Changing a minibinder against an armadillo repeat protein

The target is an armadillo repeat-containing domain-containing protein from Neognathae, possibly a single domain of it: MEEIPPSPHSVDADALQKLIHLLKATDDPLIQEQALITLSNSAAFSVNQDIIRNLGGLSVIGGMLLDCAPAVKEKALNALNNLSMNIKNQEEIQVSLLEGKNRSN

The starting minibinder has 94 residues: MKKKKKKKKDEKFKKVREWLLDIFGFLQDIIKDSPDSEDSDESISIIDAAWDLLTTMLRQAKKMAKDDDVKEELEKLEEYIFDYFMELRRKILA

The predicted pose of the binder on its target:
């Protein structure tokens, strides 16, 4: 049985899950930055905005903002910007940022 | 039931305003954590990224707001936040 082909801009949910896991698992700022650039590019498309939220990506990105290198902060904010284009994500972004602030304290 | 409807609208607007102010406060903290960067271009990039995030969220909030009074309040909030970020940029570039 053949899968319905993805839309021209969709990314496999398994690939997005692996990027989010990598972002959680690494302390290397170059890897963090590259993972965030890829997530941000994916998040420009609405189908991926929903997938990234459902995989817990907002919590991971928001949770790292106070405790990362300046270049990583910029890329995380860019990823959150694209994710915030989906209205369902805005409340979860707020929660994720507040949880990140509490963890860094 | 106009009293209940007005109170529900006021509570929804207060919730949206609270989200935006919480995010704004957090972005202020991120920028303060970064000002010790040796590279002023990095500091400006973070400020601009923070402003872009808030602008996106403000735009979506204004789009959801069908009441002109709520839109006006969101525009005032946007102007306040804009002035804050422009002042930060000015200090770094000075």
């Amino acid at each position: 049985m053949e899968e319905i082909p993805p839309s021209p801009h969709s990314v496999d949910a398994d690939a997005l899950q692996k990027l989010i896991h990598l972002l959680k698992a690494t302390d290397d700022p170059l890897i963090q930055e590259q993972a965030l650039i890829t997530l941000s590019n994916s998040a420009a498309f609405s189908v991926n905005q929903d997938i990234i939220r459902n995989l817990g990506g907002l919590s991971v990105i928001g949770g790292m903002l106070l405790d990362c290198a300046p270049a990583v902060k910029e890329k995380a904010l860019n990823a959150l910007n694209n994710l915030s284009m989906n209205i369902k994500n805005q409340e979860e972004i707020q929660v994720s940022l507040l949880e990140g602030k509490n963890r860094s304290n | 039931m106009k009293k209940k409807k007005k109170k529900k609208k006021d509570e929804k607007f207060k919730k949206v305003r609270e989200w935006l102010l919480d995010i704004f406060g957090f972005l202020q903290d991120i920028i303060k954590d970064s000002p010790d960067s040796e590279d002023s271009d990095e500091s400006i990039s973070i400020i601009d990224a923070a402003w872009d995030l808030l602008t996106t969220m403000l735009r979506q909030a204004k789009k959801m707001a069908k009441d002109d009074d709520v839109k006006e309040e969101l525009e005032k909030l946007e102007e306040y936040i804009f002035d804050y970020f422009m002042e930060l940029r000015r200090k770094i570039l000075a």

The site is mostly helical. Binder helix 1 lies along target L65, L66, Q94 and L97, with salt bridges to target K73, E91 and K101. Binder helix 2 runs from target P70 and E74, past target L77, L80 and N81, to target M85, I87 and Q90.

All structures and effects here are computed, with nothing measured in a lab. Each design is made from, and compared with, the best so far, called the parent sequence. Residues are the binder's unless marked as the target's.

What does E42I do in helix 2?

Prediction: It is expected to reduce affinity. Glutamate only grazes target P70 and A71, whereas isoleucine rests against them and target E74. However, D29 loses its salt bridge to target K101 and I46 leaves target K73, which may outweigh the new packing.

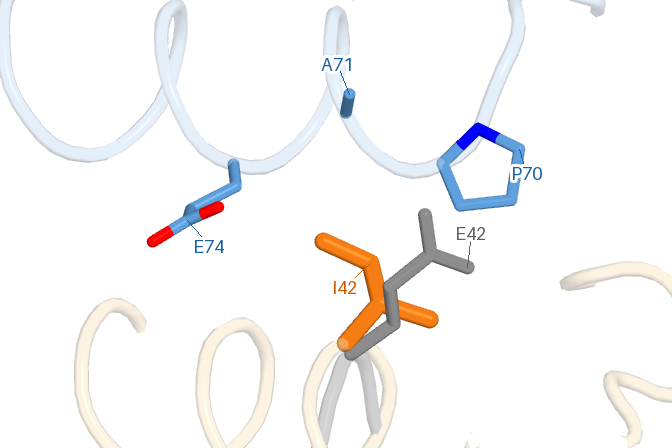
E42I beside target P70, A71 and E74, with the old side chain gray, the new one orange and target residues blue. Here and below, any dashes link polar atoms that lie close in one sampled model; the text counts only contacts that most of the models share.

How does S45R, also in helix 2, fare?

Prediction: The modelled interface improves. Serine already touches target E74, and arginine adds a salt bridge to it, probably because its long, positive side chain can reach the carboxylate. S45R joins the parent sequence.

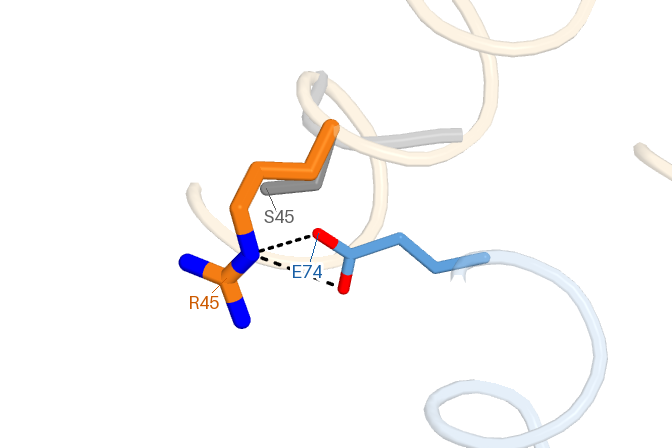
S45R with target E74.

What happens with V16F, D22E and F26Y together in helix 1?

Prediction: This design is predicted to bind more tightly. F16 brushes target Q94, while E22 trades packing against target L98 for light contact with target L98 and K101. The ring at 26 leaves target L65, L66 and L97 to lie against target G100 and K101. W19 gains a hydrogen bond to the backbone of target Q94 and contact with target L97, and I23 reaches target L98. No single change can take the credit, and all three are carried forward.

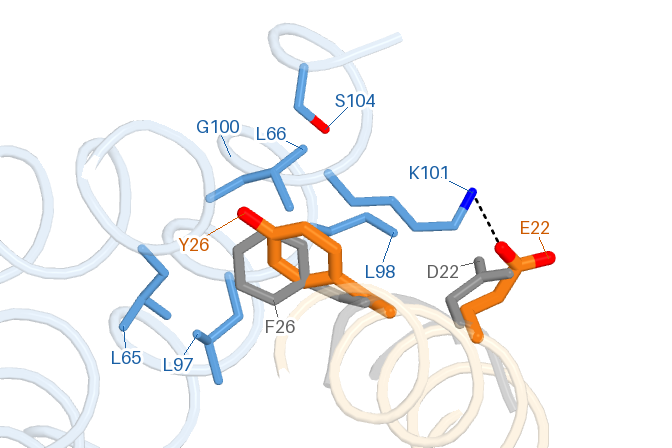
F26Y and D22E among target L65, L66, L97, L98, G100 and K101.

What about S34D, Q60V and R90D?

Prediction: The modelled interface deteriorates. In helix 2, valine sits against target M85, I87 and Q90 but cannot make glutamine's hydrogen bond to the backbone of target M85. That loss is a plausible cause, though not an isolated one. Loop position 34 still skims target P70, and position 90 in helix 3 stays off the interface.

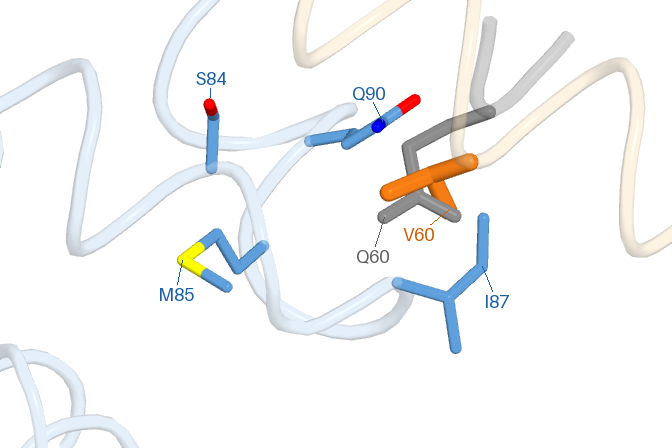
Q60V with target S84, M85, I87 and Q90.

How do E22Q, I23F and A50M affect the interface?

Prediction: Computed affinity is about the same, so the parent sequence stays. Q22 settles against target L98, M50 presses on target L77, and F23 keeps isoleucine's partners, target L97 and L98. Losses may offset the gains, as I30 leaves target K73 and M57 leaves target Q90.

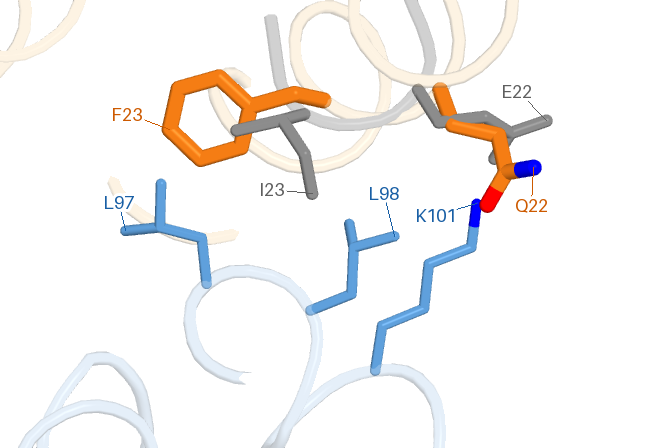
I23F and E22Q with target L97, L98 and K101.

What follows from I23N, E42Y and M57S?

Prediction: They are expected to reduce affinity sharply. M57 lies against target Q90, I93 and Q94, whereas the short serine hardly reaches target Q90. N23 puts a polar amide against the hydrophobic target L97 and L98, and Y42 adds contact with target A71. Losing either hydrophobic side chain could be responsible.

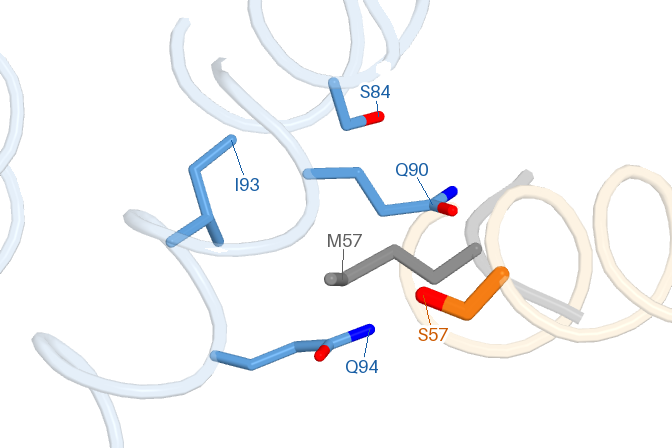
M57S with target S84, Q90, I93 and Q94.

What if helix 2 takes A49V, D52I and M64F?

Prediction: The modelled interface deteriorates severely, and the binder cannot be placed reliably. In the parent sequence, A49 meets target L77, D52 grazes target N81 and M64 meets target I87. Crowding is possible, and beta-branched valine and isoleucine suit helices less well than alanine, but the cause is unresolved.

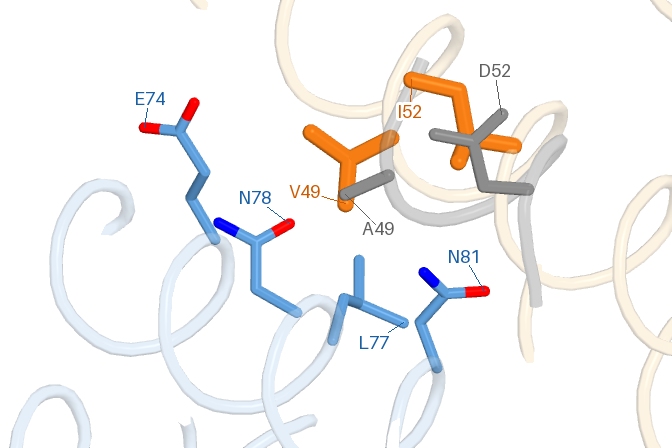
A49V and D52I with target E74, L77, N78 and N81.

How does a design with F16L, D33E and E75Q compare?

Prediction: Its predicted affinity is lower. L16 gives up a light touch on target Q94. E33, in helix 1, stays against target L66 but loses the salt bridge to target K73 despite keeping its charge. Position 75 in helix 3 remains away from the target. The separate effects cannot be told apart here.

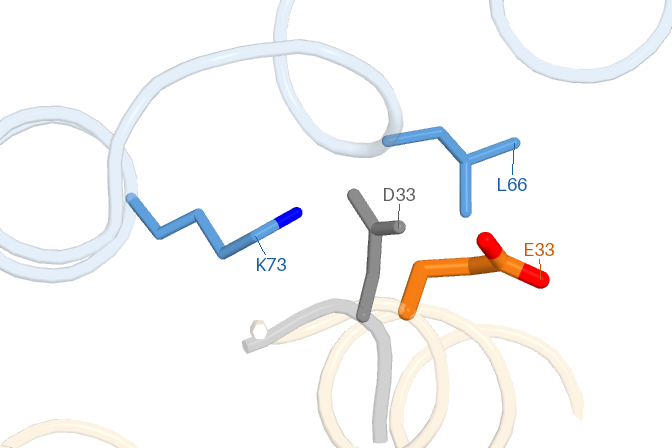
D33E with target L66 and K73.

What does M57P do alone?

Prediction: It is predicted to weaken binding. Proline loses target I93 and only skims target Q90 and Q94, while W19 comes away from target Q94 and L97. Lost hydrophobic reach is a likely reason, and proline, lacking a backbone NH, may also disturb helix 2.

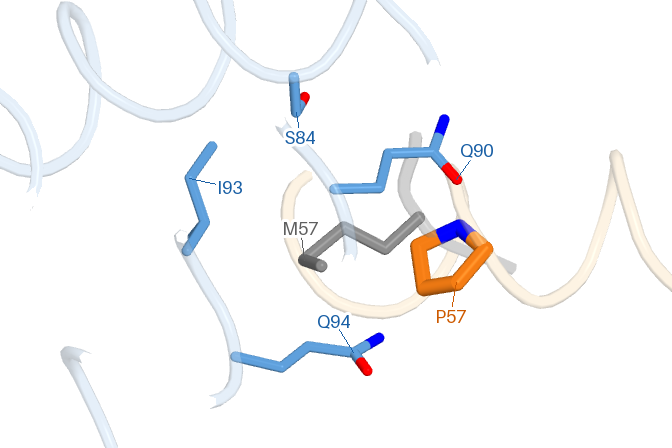
M57P with target S84, Q90, I93 and Q94.

What comes of combining I30F, R45I and L53F?

Prediction: Computed affinity is far lower, with no dependable binding arrangement. Isoleucine cannot form R45's salt bridge to target E74. The new rings may also be too bulky where I30 fits against target L65, L66 and K73, and L53 against target L80 and N81.

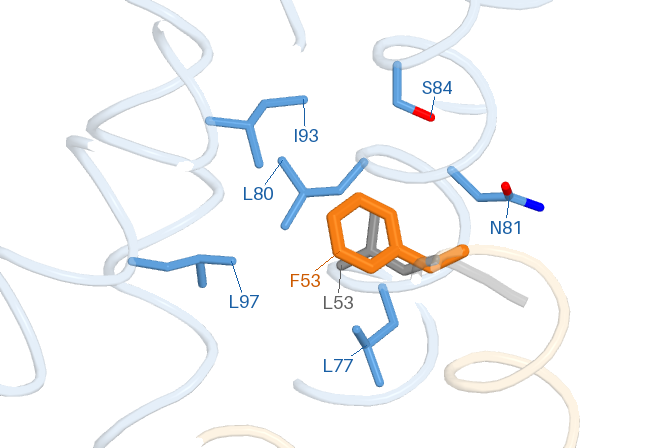
L53F among target L77, L80, N81, S84, I93 and L97.

What is the effect of E22R in helix 1?

Prediction: This design is predicted to bind much more weakly. Glutamate lightly touches target L98 and K101, and arginine retains only the former. A positive charge near that target lysine may be unfavorable, although D29 regains its salt bridge there. The contacts do not fully explain so large a drop.

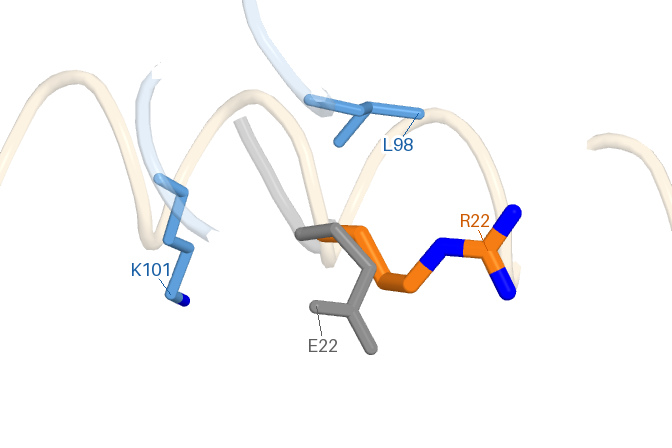
E22R with target L98 and K101.

And L53R in helix 2?

Prediction: It is expected to reduce affinity greatly, and no trustworthy complex emerges. Leucine nestles against target L80 and N81 in the middle of the site. Arginine would probably bury a large, charged group without an acidic partner.

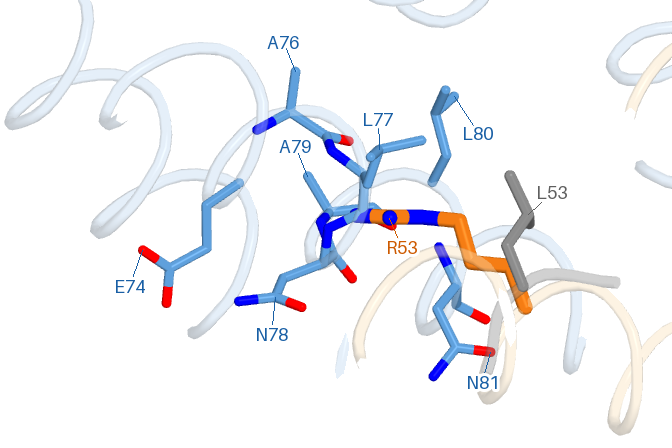
L53R laid onto the parent sequence's pose, with target L77, N78, L80 and N81.

How does E42M compare with the parent sequence?

Prediction: The modelled interface is about as good, and the change is not kept. Methionine holds target P70 and adds target A71. As with isoleucine, extra hydrophobic contact at this edge brings no predicted benefit.

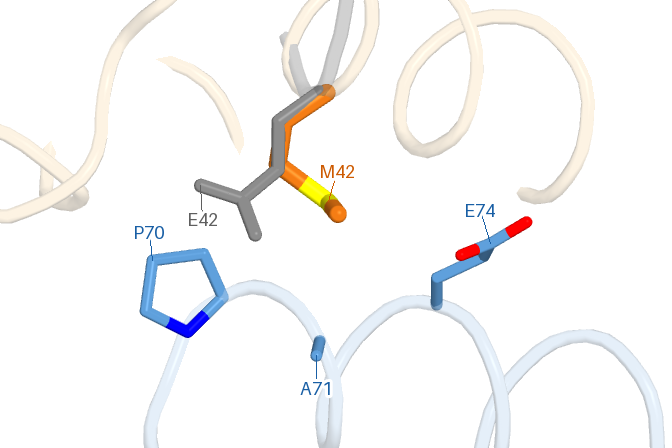
E42M with target P70, A71 and E74.

What happens with W19N in helix 1?

Prediction: It is predicted to strengthen binding. Tryptophan lies against target Q94 and L97 and hydrogen bonds to the former's backbone. Asparagine instead bonds to the side chain of target Q94 and touches target L98. I23 also gains target Q94, though M57 loses target I93. A compact amide may suit this polar spot better than a large ring. W19N enters the parent sequence.

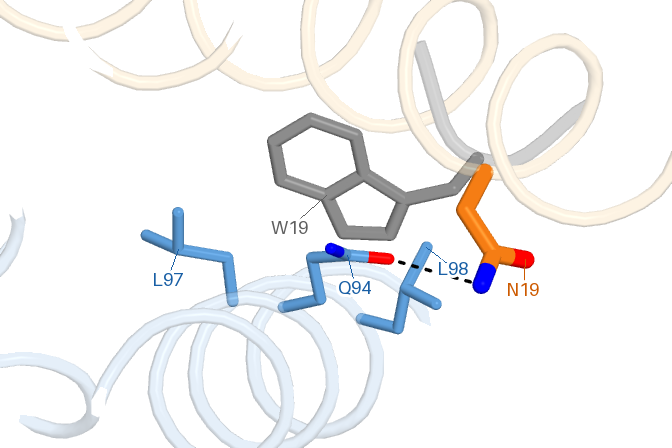
W19N with target Q94, L97 and L98.

What does P35R do in the loop after helix 1?

Prediction: Expected affinity is essentially unchanged, so proline stays. Neither side chain makes lasting contact with the target, which probably explains the tolerance.

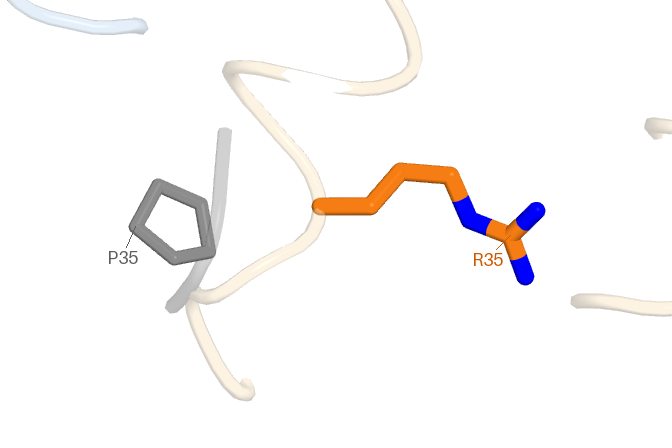
P35R with the old binder laid onto the new pose, and no target residue near enough to draw.

What about D33E with I47V and M86Q?

Prediction: The design is predicted to bind about as well and is not adopted. E33 again keeps target L66 and loses the salt bridge to target K73, suggesting that this parent sequence can spare the bridge. Positions 47 in helix 2 and 86 in helix 3 remain outside the interface.

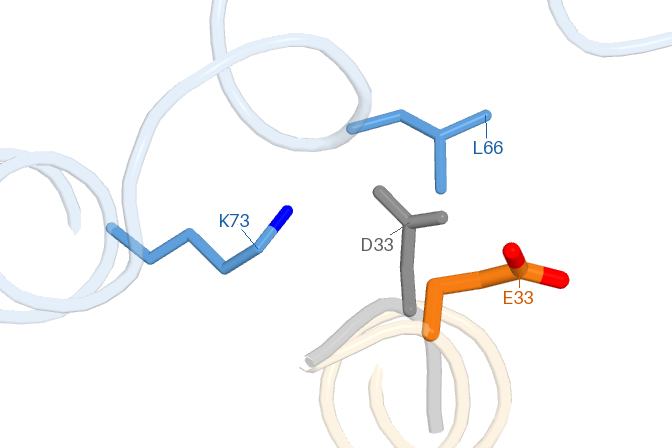
D33E beside target L66 and K73.

How does A61N in helix 2 fare?

Prediction: The modelled interface holds level, and alanine is retained. Asparagine makes a hydrogen bond to target Q90 where alanine has no stable contact, but Q60 slips off target I87. The effects may cancel.

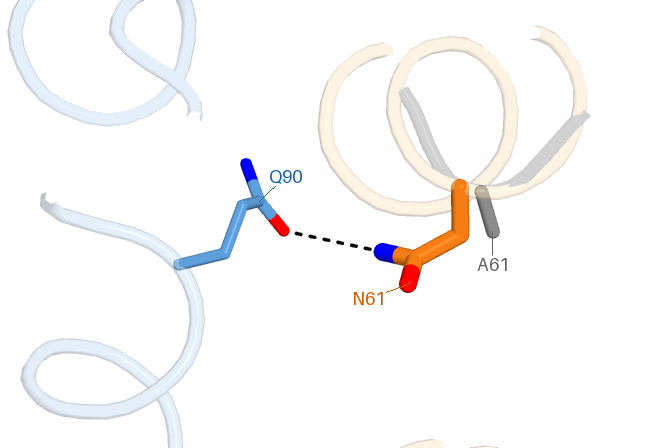
A61N with target Q90.

What does F16L do by itself?

Prediction: Computed affinity stays much the same, and F16 remains. Leucine loses the ring's contact with target Q94, while Y26 gains target L66 and M57 gains target I93 and L97. The ring appears dispensable in this parent sequence.

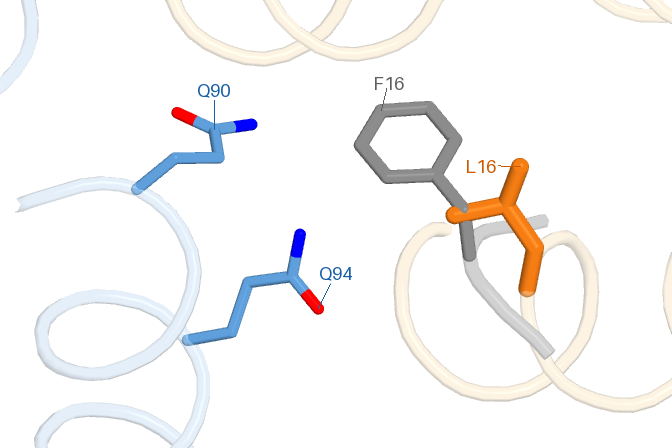
F16L with target Q90 and Q94.

What if helix 2 carries T56Y, M57G and Q60L?

Prediction: Binding is predicted to weaken drastically, leaving the binder's position uncertain. The changes remove the side chains that hydrogen bond to target N81 (T56) and the backbone of target M85 (Q60), along with M57's contact with target Q94. Glycine may also loosen the helix. Any of these could contribute.

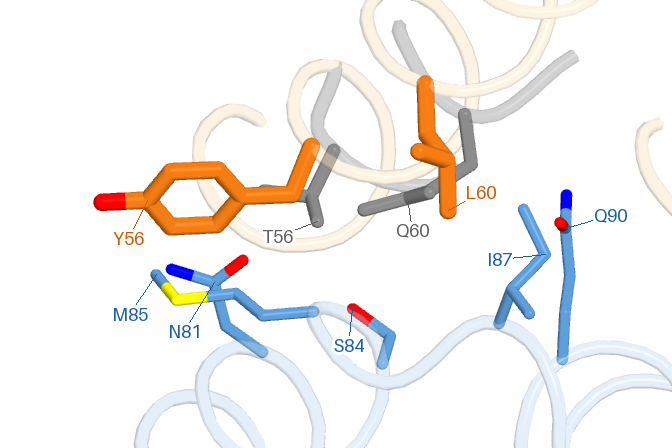
T56Y and Q60L laid onto the parent sequence's pose, with target N81, S84, M85, I87 and Q90.

The best design overall carries V16F, W19N, D22E, F26Y and S45R, and is predicted to bind far more tightly than the start, with a confidently modelled interface: MKKKKKKKKDEKFKKFRENLLEIFGYLQDIIKDSPDSEDSDESIRIIDAAWDLLTTMLRQAKKMAKDDDVKEELEKLEEYIFDYFMELRRKILA

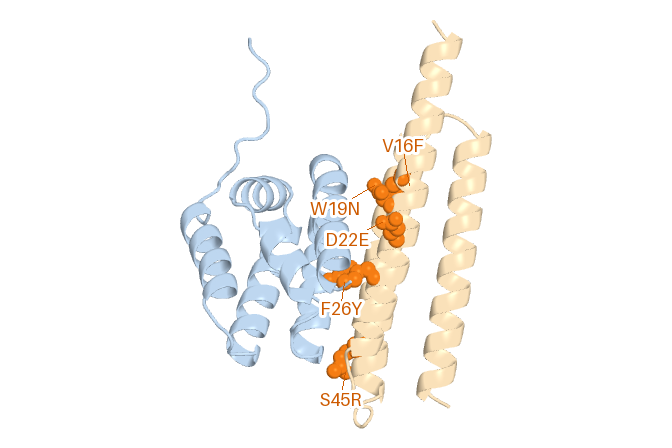
The whole final complex, with the target pale blue, the binder pale orange and side chains that differ from the start as orange spheres.

What does this target want from a binder?

The predictions favor two helices with a hydrophobic center and well-matched polar groups around it. The clearest support is for arginine at 45, pairing with target E74, and a small amide at 19, bonding to target Q94. In the center they favor leucine at 53 against target L80, and a long hydrophobic side chain at 57 near target Q94. Combined changes suggest, less firmly, hydrophobic residues at 23 and 30 against the target's leucines, tyrosine at 26 by target G100 and K101, a small residue at 49, and hydrogen bonding side chains at 56 and 60.

The predictions disfavor arginine at 22 or 53, proline at 57 and isoleucine at 42, as well as combinations that shrink M57 or enlarge A49 or L53. Extra contact alone, as at 42 or 61, brings no predicted gain.